# Substitutions in a minibinder against a Dermacoccus cyclase

A phenylalanine projects from a strand of the target, a cyclase from Dermacoccus, with aliphatic and charged side chains around it. An 80-residue minibinder with three helices was modelled against this surface. Every structure and binding outcome described here was computed, and none was tested by experiment.

Target sequence: MPYCRDMGEHTNATRVMSADPETVLATVVDIEAYPRWTSQITRAEVFALDAAGMPSDAELRMDAGLLKDVLRLRYRVTRRGPEAEVAWTLVAAQQLRSLKGSYRIVPAAQGCTVTYTLNVDPGIPIITALRRKAEATVVSVALDDLAREVERRNTERAHPE

Starting binder sequence: DVDPDSPLGRDLRSLRRRVERRAREPGYTRESFDAESARIERQRRAEEARERAEARRRGLPYTPRERRILLFFYGPYYLQ

Predicted complex (target, then binder):
């Protein structure tokens, strides 16, 4: 029996991180730093902020080998008690038709859990399993990159310059 | 709601300064962000239309750029 995980219209993964929720949130909303630590984003600029001072409009340049794109994203950051969510939708892109994603950050006993959710429409008919595989690869890479950067920042908090 | 002296609060102040500097550059407005985004979307659709028309003129099946990239990049991994 073939194995295919289809979570409706979403692909997601969850990681437990030892850093506190605010450090993770700070890392996720520090969008202009993404080129320094992500493997897939080569340029990022924030053009607008919401009323709370969080990023709301950004342009990201993605380079994943043969897939290159310029993404214009609208961000929404919400905080609810000890939880936070950073969500984005695609306003425009050179290649992709649709993109929705989010990080949900939930406090845990020794840090937090981070759930990354992604849905991508590449603008072409494609079998569902291949699309989900591509999304799962992006989600896994993004969470691995995030976990590494969060740990690096957690170490710097102990030794500020 | 964010502590202004926290690492997050300091990062947000730094971001605000950068965004405000960009807003002073010639041509930037919220309307210009939306207008440029609309232009990008029109360009994407026009490129797709040109690729379809070229495939028709050559008598070839059309394969959109995004599909070719996704199949090339992830196809071998998926097929094993």

In the starting model, binder helix 1 ran from the target helix bearing Leu25 to the strand bearing that phenylalanine, Phe47. Helix 2 crossed the target's strands near Arg72, and helix 3 lay near target Ile124 and Leu130. Each design was made from the baseline, the best binder up to that point, and compared with it.

## Design 1: Leu8His/Arg18His

In binder helix 1, Leu8 rested against target Glu22, Leu25 and Ala26, while Arg18 formed a salt bridge with target Glu32. Replacing both with histidine caused a large predicted loss, and the binder could no longer be placed reliably. Histidine is polar and mostly uncharged, so it probably reproduced neither leucine's packing nor arginine's ion pairing. The starting binder remained the baseline.

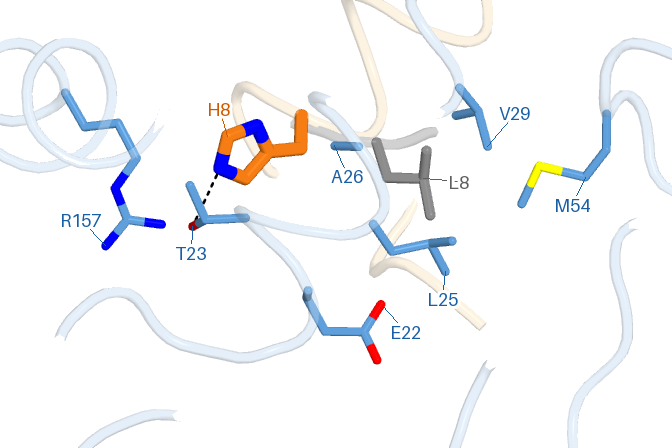
Leu8His near target Glu22, Leu25 and Ala26, with the old side chain in gray, the new one in orange and target residues in blue. Dashes in these pictures mark polar contacts in a single prediction; the text counts only contacts that most of the models share.

## Design 2: Arg22Glu/Arg67Phe

Arg22 in binder helix 1 paired with target Glu32 and Glu45 and hydrogen-bonded to the backbone of target Val46. In helix 3, Arg67 lay against target Ile124. Predicted binding was reduced. The new glutamate sat close to target Glu45, and the phenylalanine met target Ile127 and Leu130. Turning attraction into repulsion at position 22 was the likeliest cause, although the substitutions were not separated.

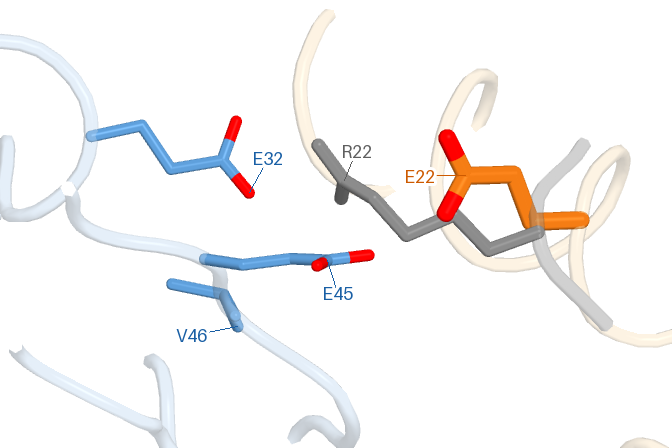
Arg22Glu beside target Glu32, Glu45 and Val46.

## Design 3: Arg50Ala/Tyr77Phe

Binder Arg50, in helix 2, had no lasting partner on the target, and Tyr77, in the terminal loop, only grazed target Thr137. Predicted binding was essentially unchanged, and the pair was not kept. Neither new residue made steady contact, which suggests that the deleted charge and hydroxyl had contributed little.

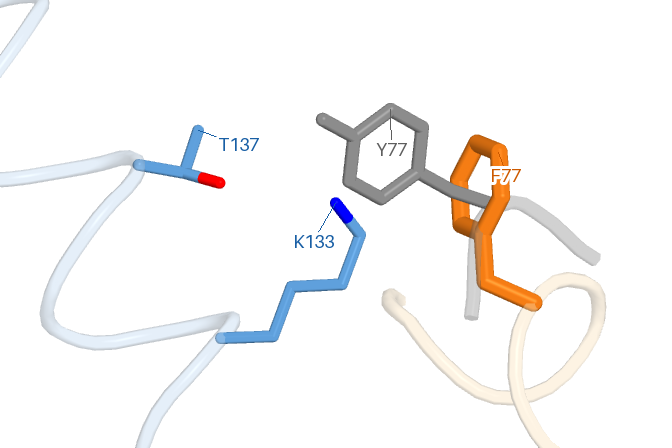
Tyr77Phe with target Lys133 and Thr137.

## Design 4: Tyr28Ile/Tyr74Leu

Tyr28, in the loop after binder helix 1, leaned on target Phe47 and hydrogen-bonded to its backbone. Tyr74 in helix 3 touched target Ala134. The result was a predicted loss. Leu74 still reached target Ala134 and added Leu130, but Ile28 found no steady partner. The lost loop contact may have mattered, as may the smaller side chain at position 74.

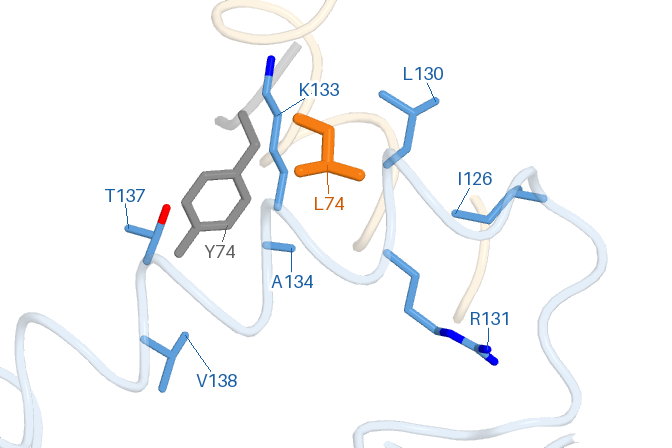
Tyr74Leu among target Leu130, Ala134 and Val138.

## Design 5: Asp1Asn/Leu12Val

The binder's terminal Asp1 brushed target Arg79, and Leu12 in helix 1 sat against target Met54. This design reduced predicted binding. Asn1 made no lasting contact, while Val12 touched target Gly53 and Met54. The binder shifted, and its Ser6 and Leu8 lost target Glu22. The shorter valine may have kept its contact only at the cost of displacing the helix.

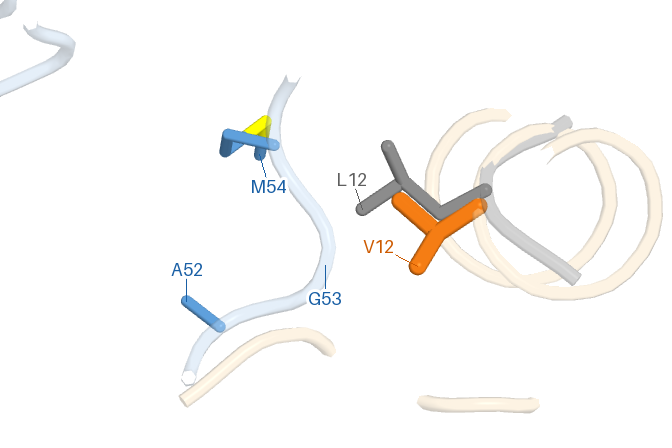
Leu12Val next to target Ala52, Gly53 and Met54.

## Design 6: Arg30Phe/Arg44Tyr

In binder helix 2, Arg30 formed a salt bridge with target Asp57 despite the nearby positive charge of target Arg74. Arg44 lay along target Gln94, Gln95 and Arg97. A predicted loss followed. In the shifted complex, Phe30 had no steady contact and Tyr44 only skimmed target Gln95. Rigid rings apparently suited these polar patches less well than flexible arginines.

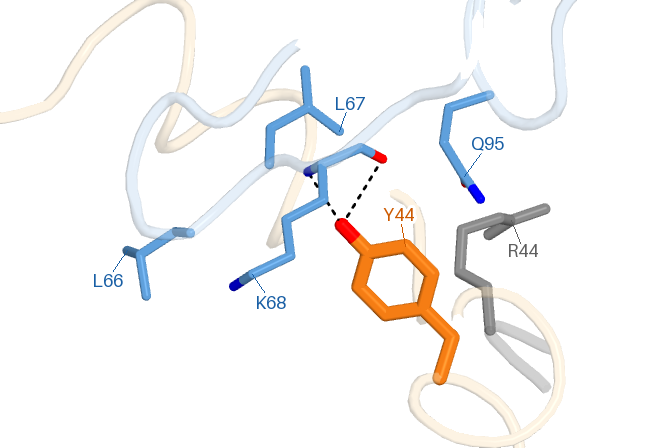
Arg44Tyr near target Leu67, Lys68 and Gln95, with the old binder superimposed on the new pose.

## Design 7: Leu12Arg/Arg18Gly

These substitutions replaced the helix 1 residues that met target Met54 (Leu12) and target Glu32 (Arg18). Predicted binding was greatly reduced, and no dependable arrangement of the complex emerged. Plausible causes included a charge at a nonpolar contact, the missing salt bridge and glycine's tendency to destabilize helices.

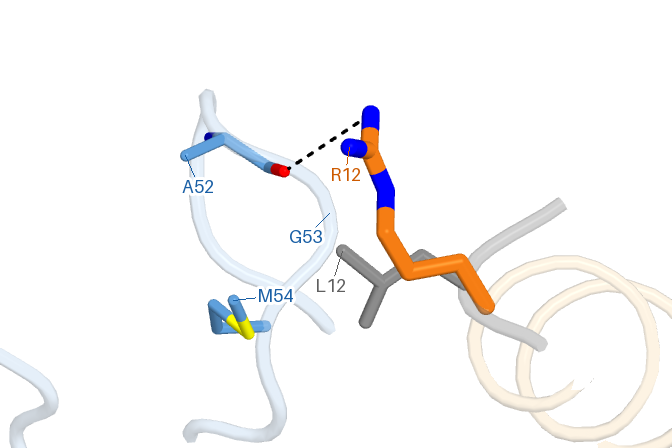
Leu12Arg with target Ala52, Gly53 and Met54.

## Design 8: Asp11Tyr/Tyr28Leu

Asp11 in binder helix 1 lay near the like-charged target Asp30, and loop residue Tyr28 held target Phe47. Together the substitutions gave a predicted loss. Tyr11 settled against target Val29 and Asp30 and hydrogen-bonded to the Val29 backbone. Leu28 still touched target Phe47, but without the hydrogen bond. With a repulsion removed and new packing added, the contacts did not clearly explain the decline.

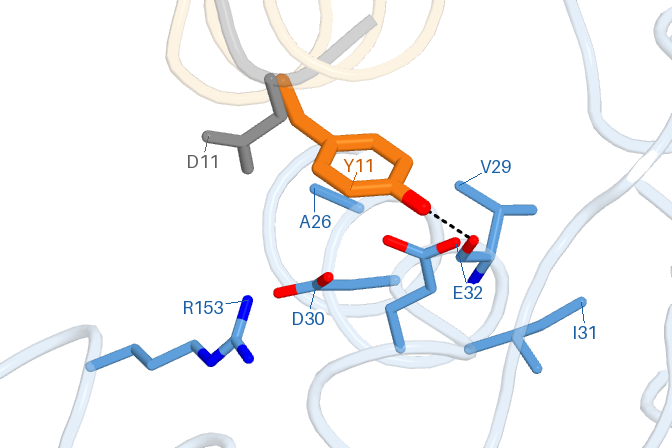
Asp11Tyr beside target Val29, Asp30 and Arg153.

## Design 9: Tyr28Leu/Glu36Gln

Leucine again replaced the binder tyrosine on target Phe47, this time alongside a substitution at Glu36, which rested on target Arg72 from helix 2. There was no appreciable change in predicted binding, and the baseline stood. Leu28 lost steady contact, whereas Gln36 kept its packing and added a hydrogen bond to target Arg72. Either that bond offset a cost at position 28, or the cost was small.

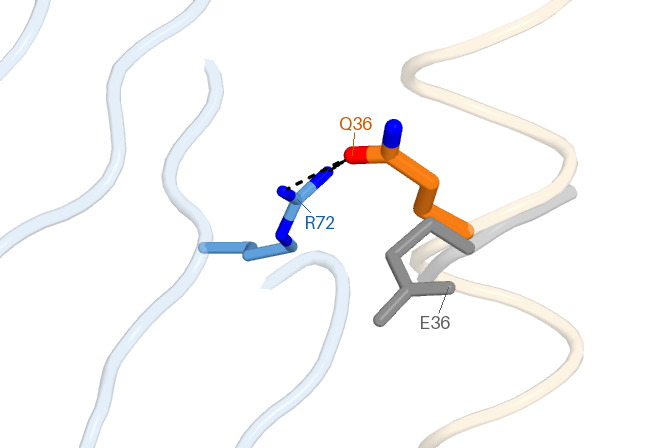
Glu36Gln and target Arg72.

## Design 10: Leu12His/Arg67Phe

Binder Leu12 in helix 1 had contacted target Met54, and Arg67 in helix 3 had contacted target Ile124. The predicted loss was large, leaving the binder's position too uncertain to assign contacts. Arg67Phe had been compatible with a defined complex in design 2, so suspicion fell mainly on the polar histidine at position 12.

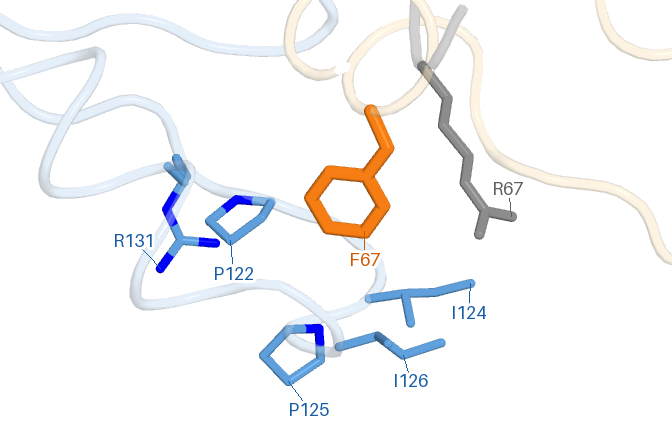
Arg67Phe near target Pro122, Ile124 and Ile126.

## Design 11: Leu15Ser/Glu41Gln

Leu15 in binder helix 1 nestled among target Val46, Leu49 and Pro55, while Glu41 in helix 2 just reached target Ala92 and Ala93. Predicted binding was reduced. Ser15 kept only a glancing contact with target Leu49. Gln41 met target Ala92 and hydrogen-bonded to the backbone of target Val91, but this probably could not repay the lost hydrophobic burial.

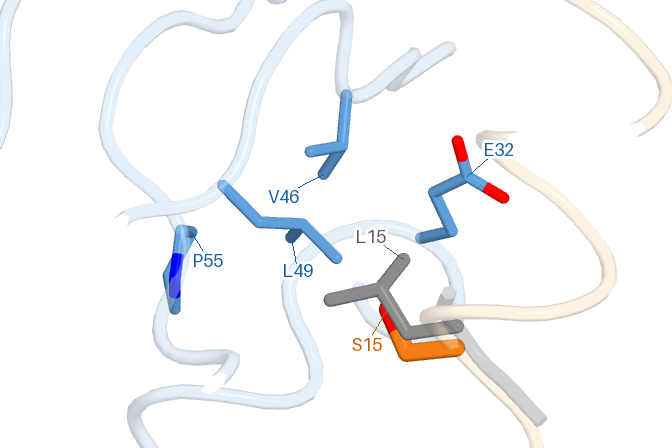
Leu15Ser among target Val46, Leu49 and Pro55.

## Design 12: Arg22Glu/Ser37Trp

Binder Arg22, the partner of target Glu32 and Glu45, was replaced together with Ser37, which hydrogen-bonded to target Arg72 from helix 2. A large predicted loss resulted, with no trustworthy placement of the binder. The charge reversal presumably hurt as in design 2, and tryptophan may have been too bulky for the space that serine occupied.

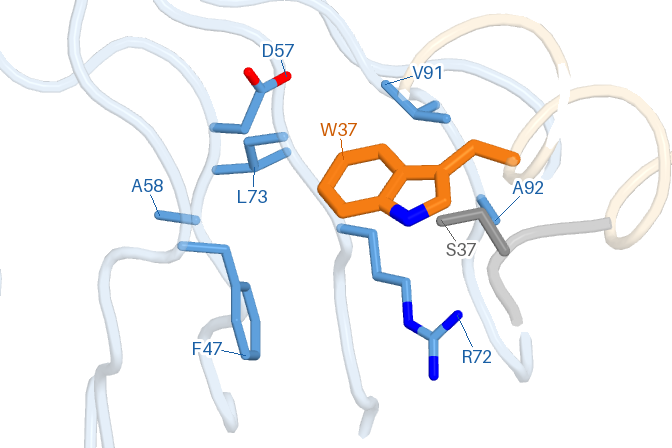
Ser37Trp with target Arg72, Val91 and Ala92.

## Design 13: Ser37Pro/Glu41Asp

Both substitutions fell in binder helix 2, where Ser37 bonded to target Arg72 and Glu41 grazed target Ala92 and Ala93. Predicted binding stayed about level, and neither was carried forward. The binder shifted, bringing Pro37 against target Ala92 and leaving Asp41 without a steady partner. Hydrogen bonds to target Arg72 were lost, but new ones from binder Arg65 to the target backbone at Gln95 and Pro122 may have compensated.

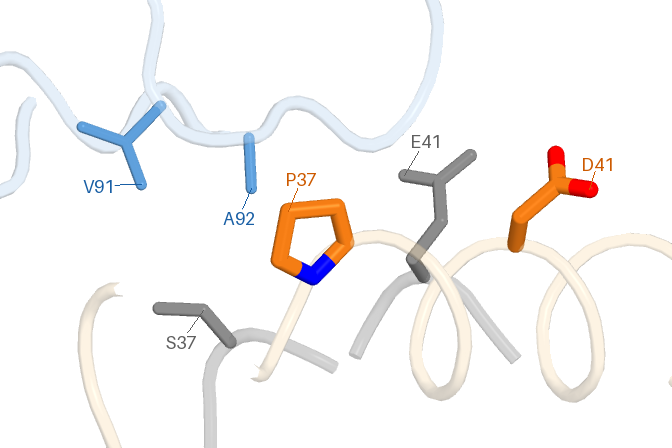
Ser37Pro/Glu41Asp near target Val91 and Ala92, with the old binder overlaid on the new pose.

## Design 14: Val2Ser/Leu15Asn

Near the binder's amino terminus, Val2 lightly touched target Met54 and Arg79, while Leu15 covered target Val46, Leu49 and Pro55. Predicted binding was sharply reduced. Ser2 gained a hydrogen bond to target Arg79, but Asn15 merely brushed target Val29, Asp30 and Leu49. As in design 11, binder Arg22 lost its salt bridge to target Glu45, suggesting that a polar residue at position 15 also unsettled contacts farther along the helix.

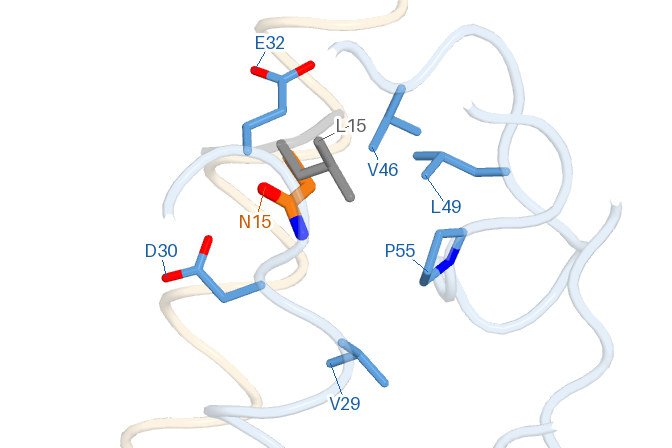
Leu15Asn with target Val29, Asp30, Val46, Leu49 and Pro55.

## Design 15: Leu8Tyr/Glu66Trp

Binder Leu8 fitted against target Glu22, Leu25 and Ala26, and Glu66 in helix 3 lay on target Pro122. The larger side chains brought a predicted loss. Tyr8 contacted target Thr23, Ala26 and Arg157, and Trp66 met target Ile124. Binder Leu12 lost target Met54 and Leu15 lost target Pro55, so the tyrosine may have pried helix 1 from its seat.

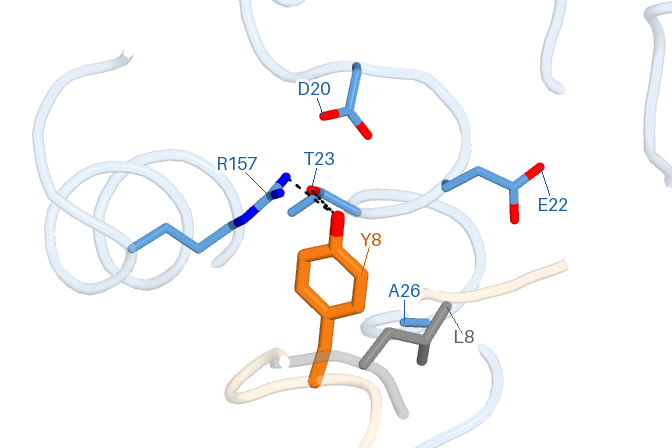
Leu8Tyr near target Thr23, Ala26 and Arg157, with the old binder superimposed on the new pose.

## Design 16: Tyr28Leu/Arg39Glu

Binder Tyr28, on target Phe47, was replaced along with Arg39, a helix 2 residue with no steady target contact. Predicted binding was reduced. Leu28 only grazed target Glu45, and Glu39 remained unengaged. The binder moved, and its Arg30 and Phe33 lost target Asp57. The charge reversal may have acted indirectly, adding to a weaker loop contact.

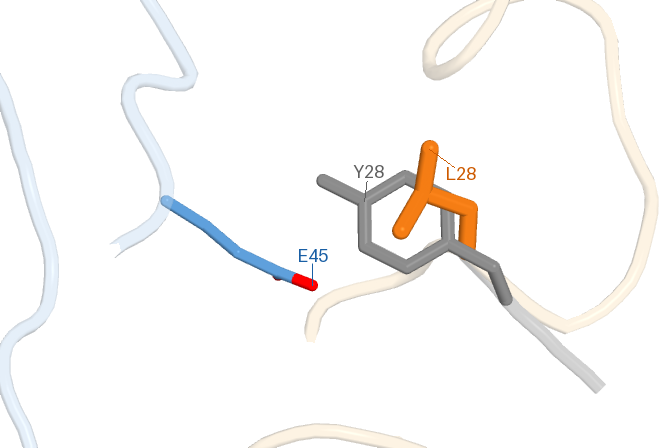
Tyr28Leu beside target Glu45, with the old binder overlaid on the new pose.

## Design 17: Asp34Glu/Leu71Pro

Asp34 in binder helix 2 formed a salt bridge with target Arg74, and Leu71 in binder helix 3 rested on target Leu130. The pair produced a predicted gain and became the new baseline.

The local contacts did not explain this: Glu34 sat near the like-charged target Asp57, and Pro71 scarcely reached target Leu66. The binder had shifted, however. Its Arg30 moved away from target Arg74, touched target Ala48 and hydrogen-bonded to the backbone of target Leu49, while its Phe73 gained target Ala134. The benefit may have come from this repositioning, which could not be assigned to either substitution alone.

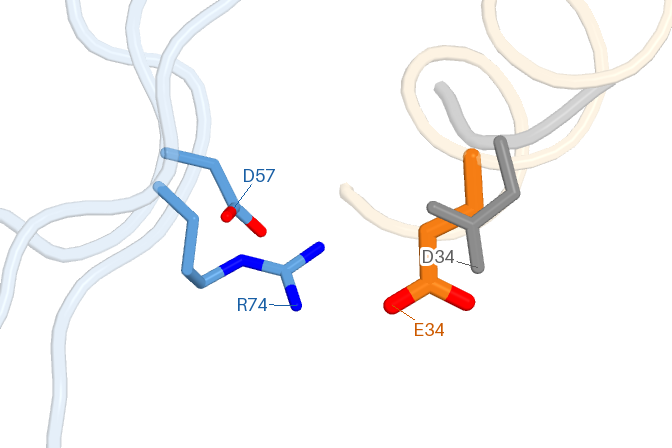
Asp34Glu with target Asp57 and Arg74.

## Design 18: Asp11Asn/Phe33Trp

In the new baseline, binder Asp11 only brushed target Ala26. Phe33 in helix 2 lay among target Phe47, Asp57, Ala58 and Arg72, its backbone hydrogen-bonded to that arginine. Predicted binding was improved, and both substitutions were kept.

Trp33 preserved those contacts and extended to target Glu59, while Asn11 lightly touched target Asp30 and Arg153. The binder shifted again, separating its Glu34 from target Asp57 and letting Tyr28 hydrogen-bond to target Glu45. Binder Arg30 exchanged its new contacts for target Phe47. The broader indole ring plausibly covered the strands more fully, although removing a negative charge near target Asp30 may also have helped.

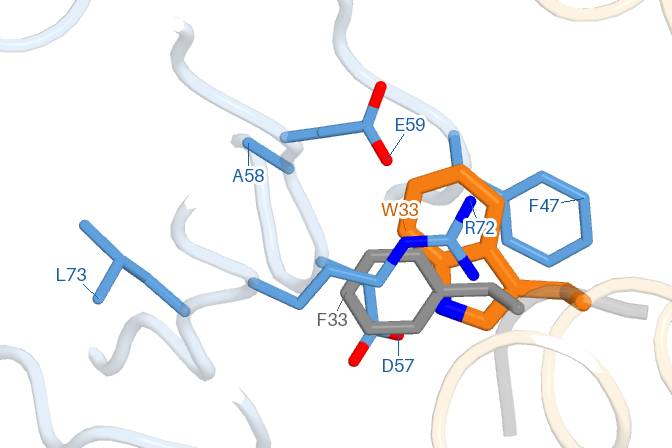
Phe33Trp among target Phe47, Asp57, Ala58, Glu59 and Arg72.

## The final binder

Design 18 was the best overall. It carried Asp11Asn/Phe33Trp/Asp34Glu/Leu71Pro and showed a large predicted gain over the start, with a confidently modelled interface.

Final binder sequence: DVDPDSPLGRNLRSLRRRVERRAREPGYTRESWEAESARIERQRRAEEARERAEARRRGLPYTPRERRILPFFYGPYYLQ

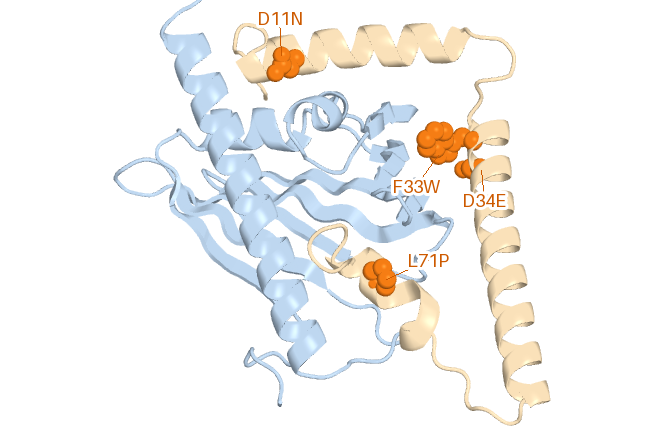
The final complex, with the target in pale blue, the binder in pale orange and side chains that differ from the start as orange spheres.

## What the predictions favored

On binder helix 1, the predictions favored leucines at positions 8, 12 and 15, facing target Leu25, Met54 and the Val46, Leu49 and Pro55 patch respectively. They also favored arginines at 18 and 22 against the acidic patch of target Glu32 and Glu45. Every design that altered one of these positions lost predicted binding, although each also carried a second substitution.

On helix 2, the preferred arrangement placed tryptophan at 33 against target Phe47 and Arg72, a small residue at 37, and arginines at 30 and 44. Loop residue Tyr28 appeared useful but not indispensable. Helix 3 supplied aromatic packing in the final model, with Phe72 against target Met62, Leu71 and Leu96, and Tyr74 against target Ala134 and Val138. Binder positions 50 and 77 tolerated change in the starting complex.

The predictions argued against polar or differently sized replacements for the helix 1 leucines, a negative charge at 22 and a bulky ring at 37. Extra hydrogen bonds elsewhere did not rescue designs that gave up the hydrophobic packing of position 15.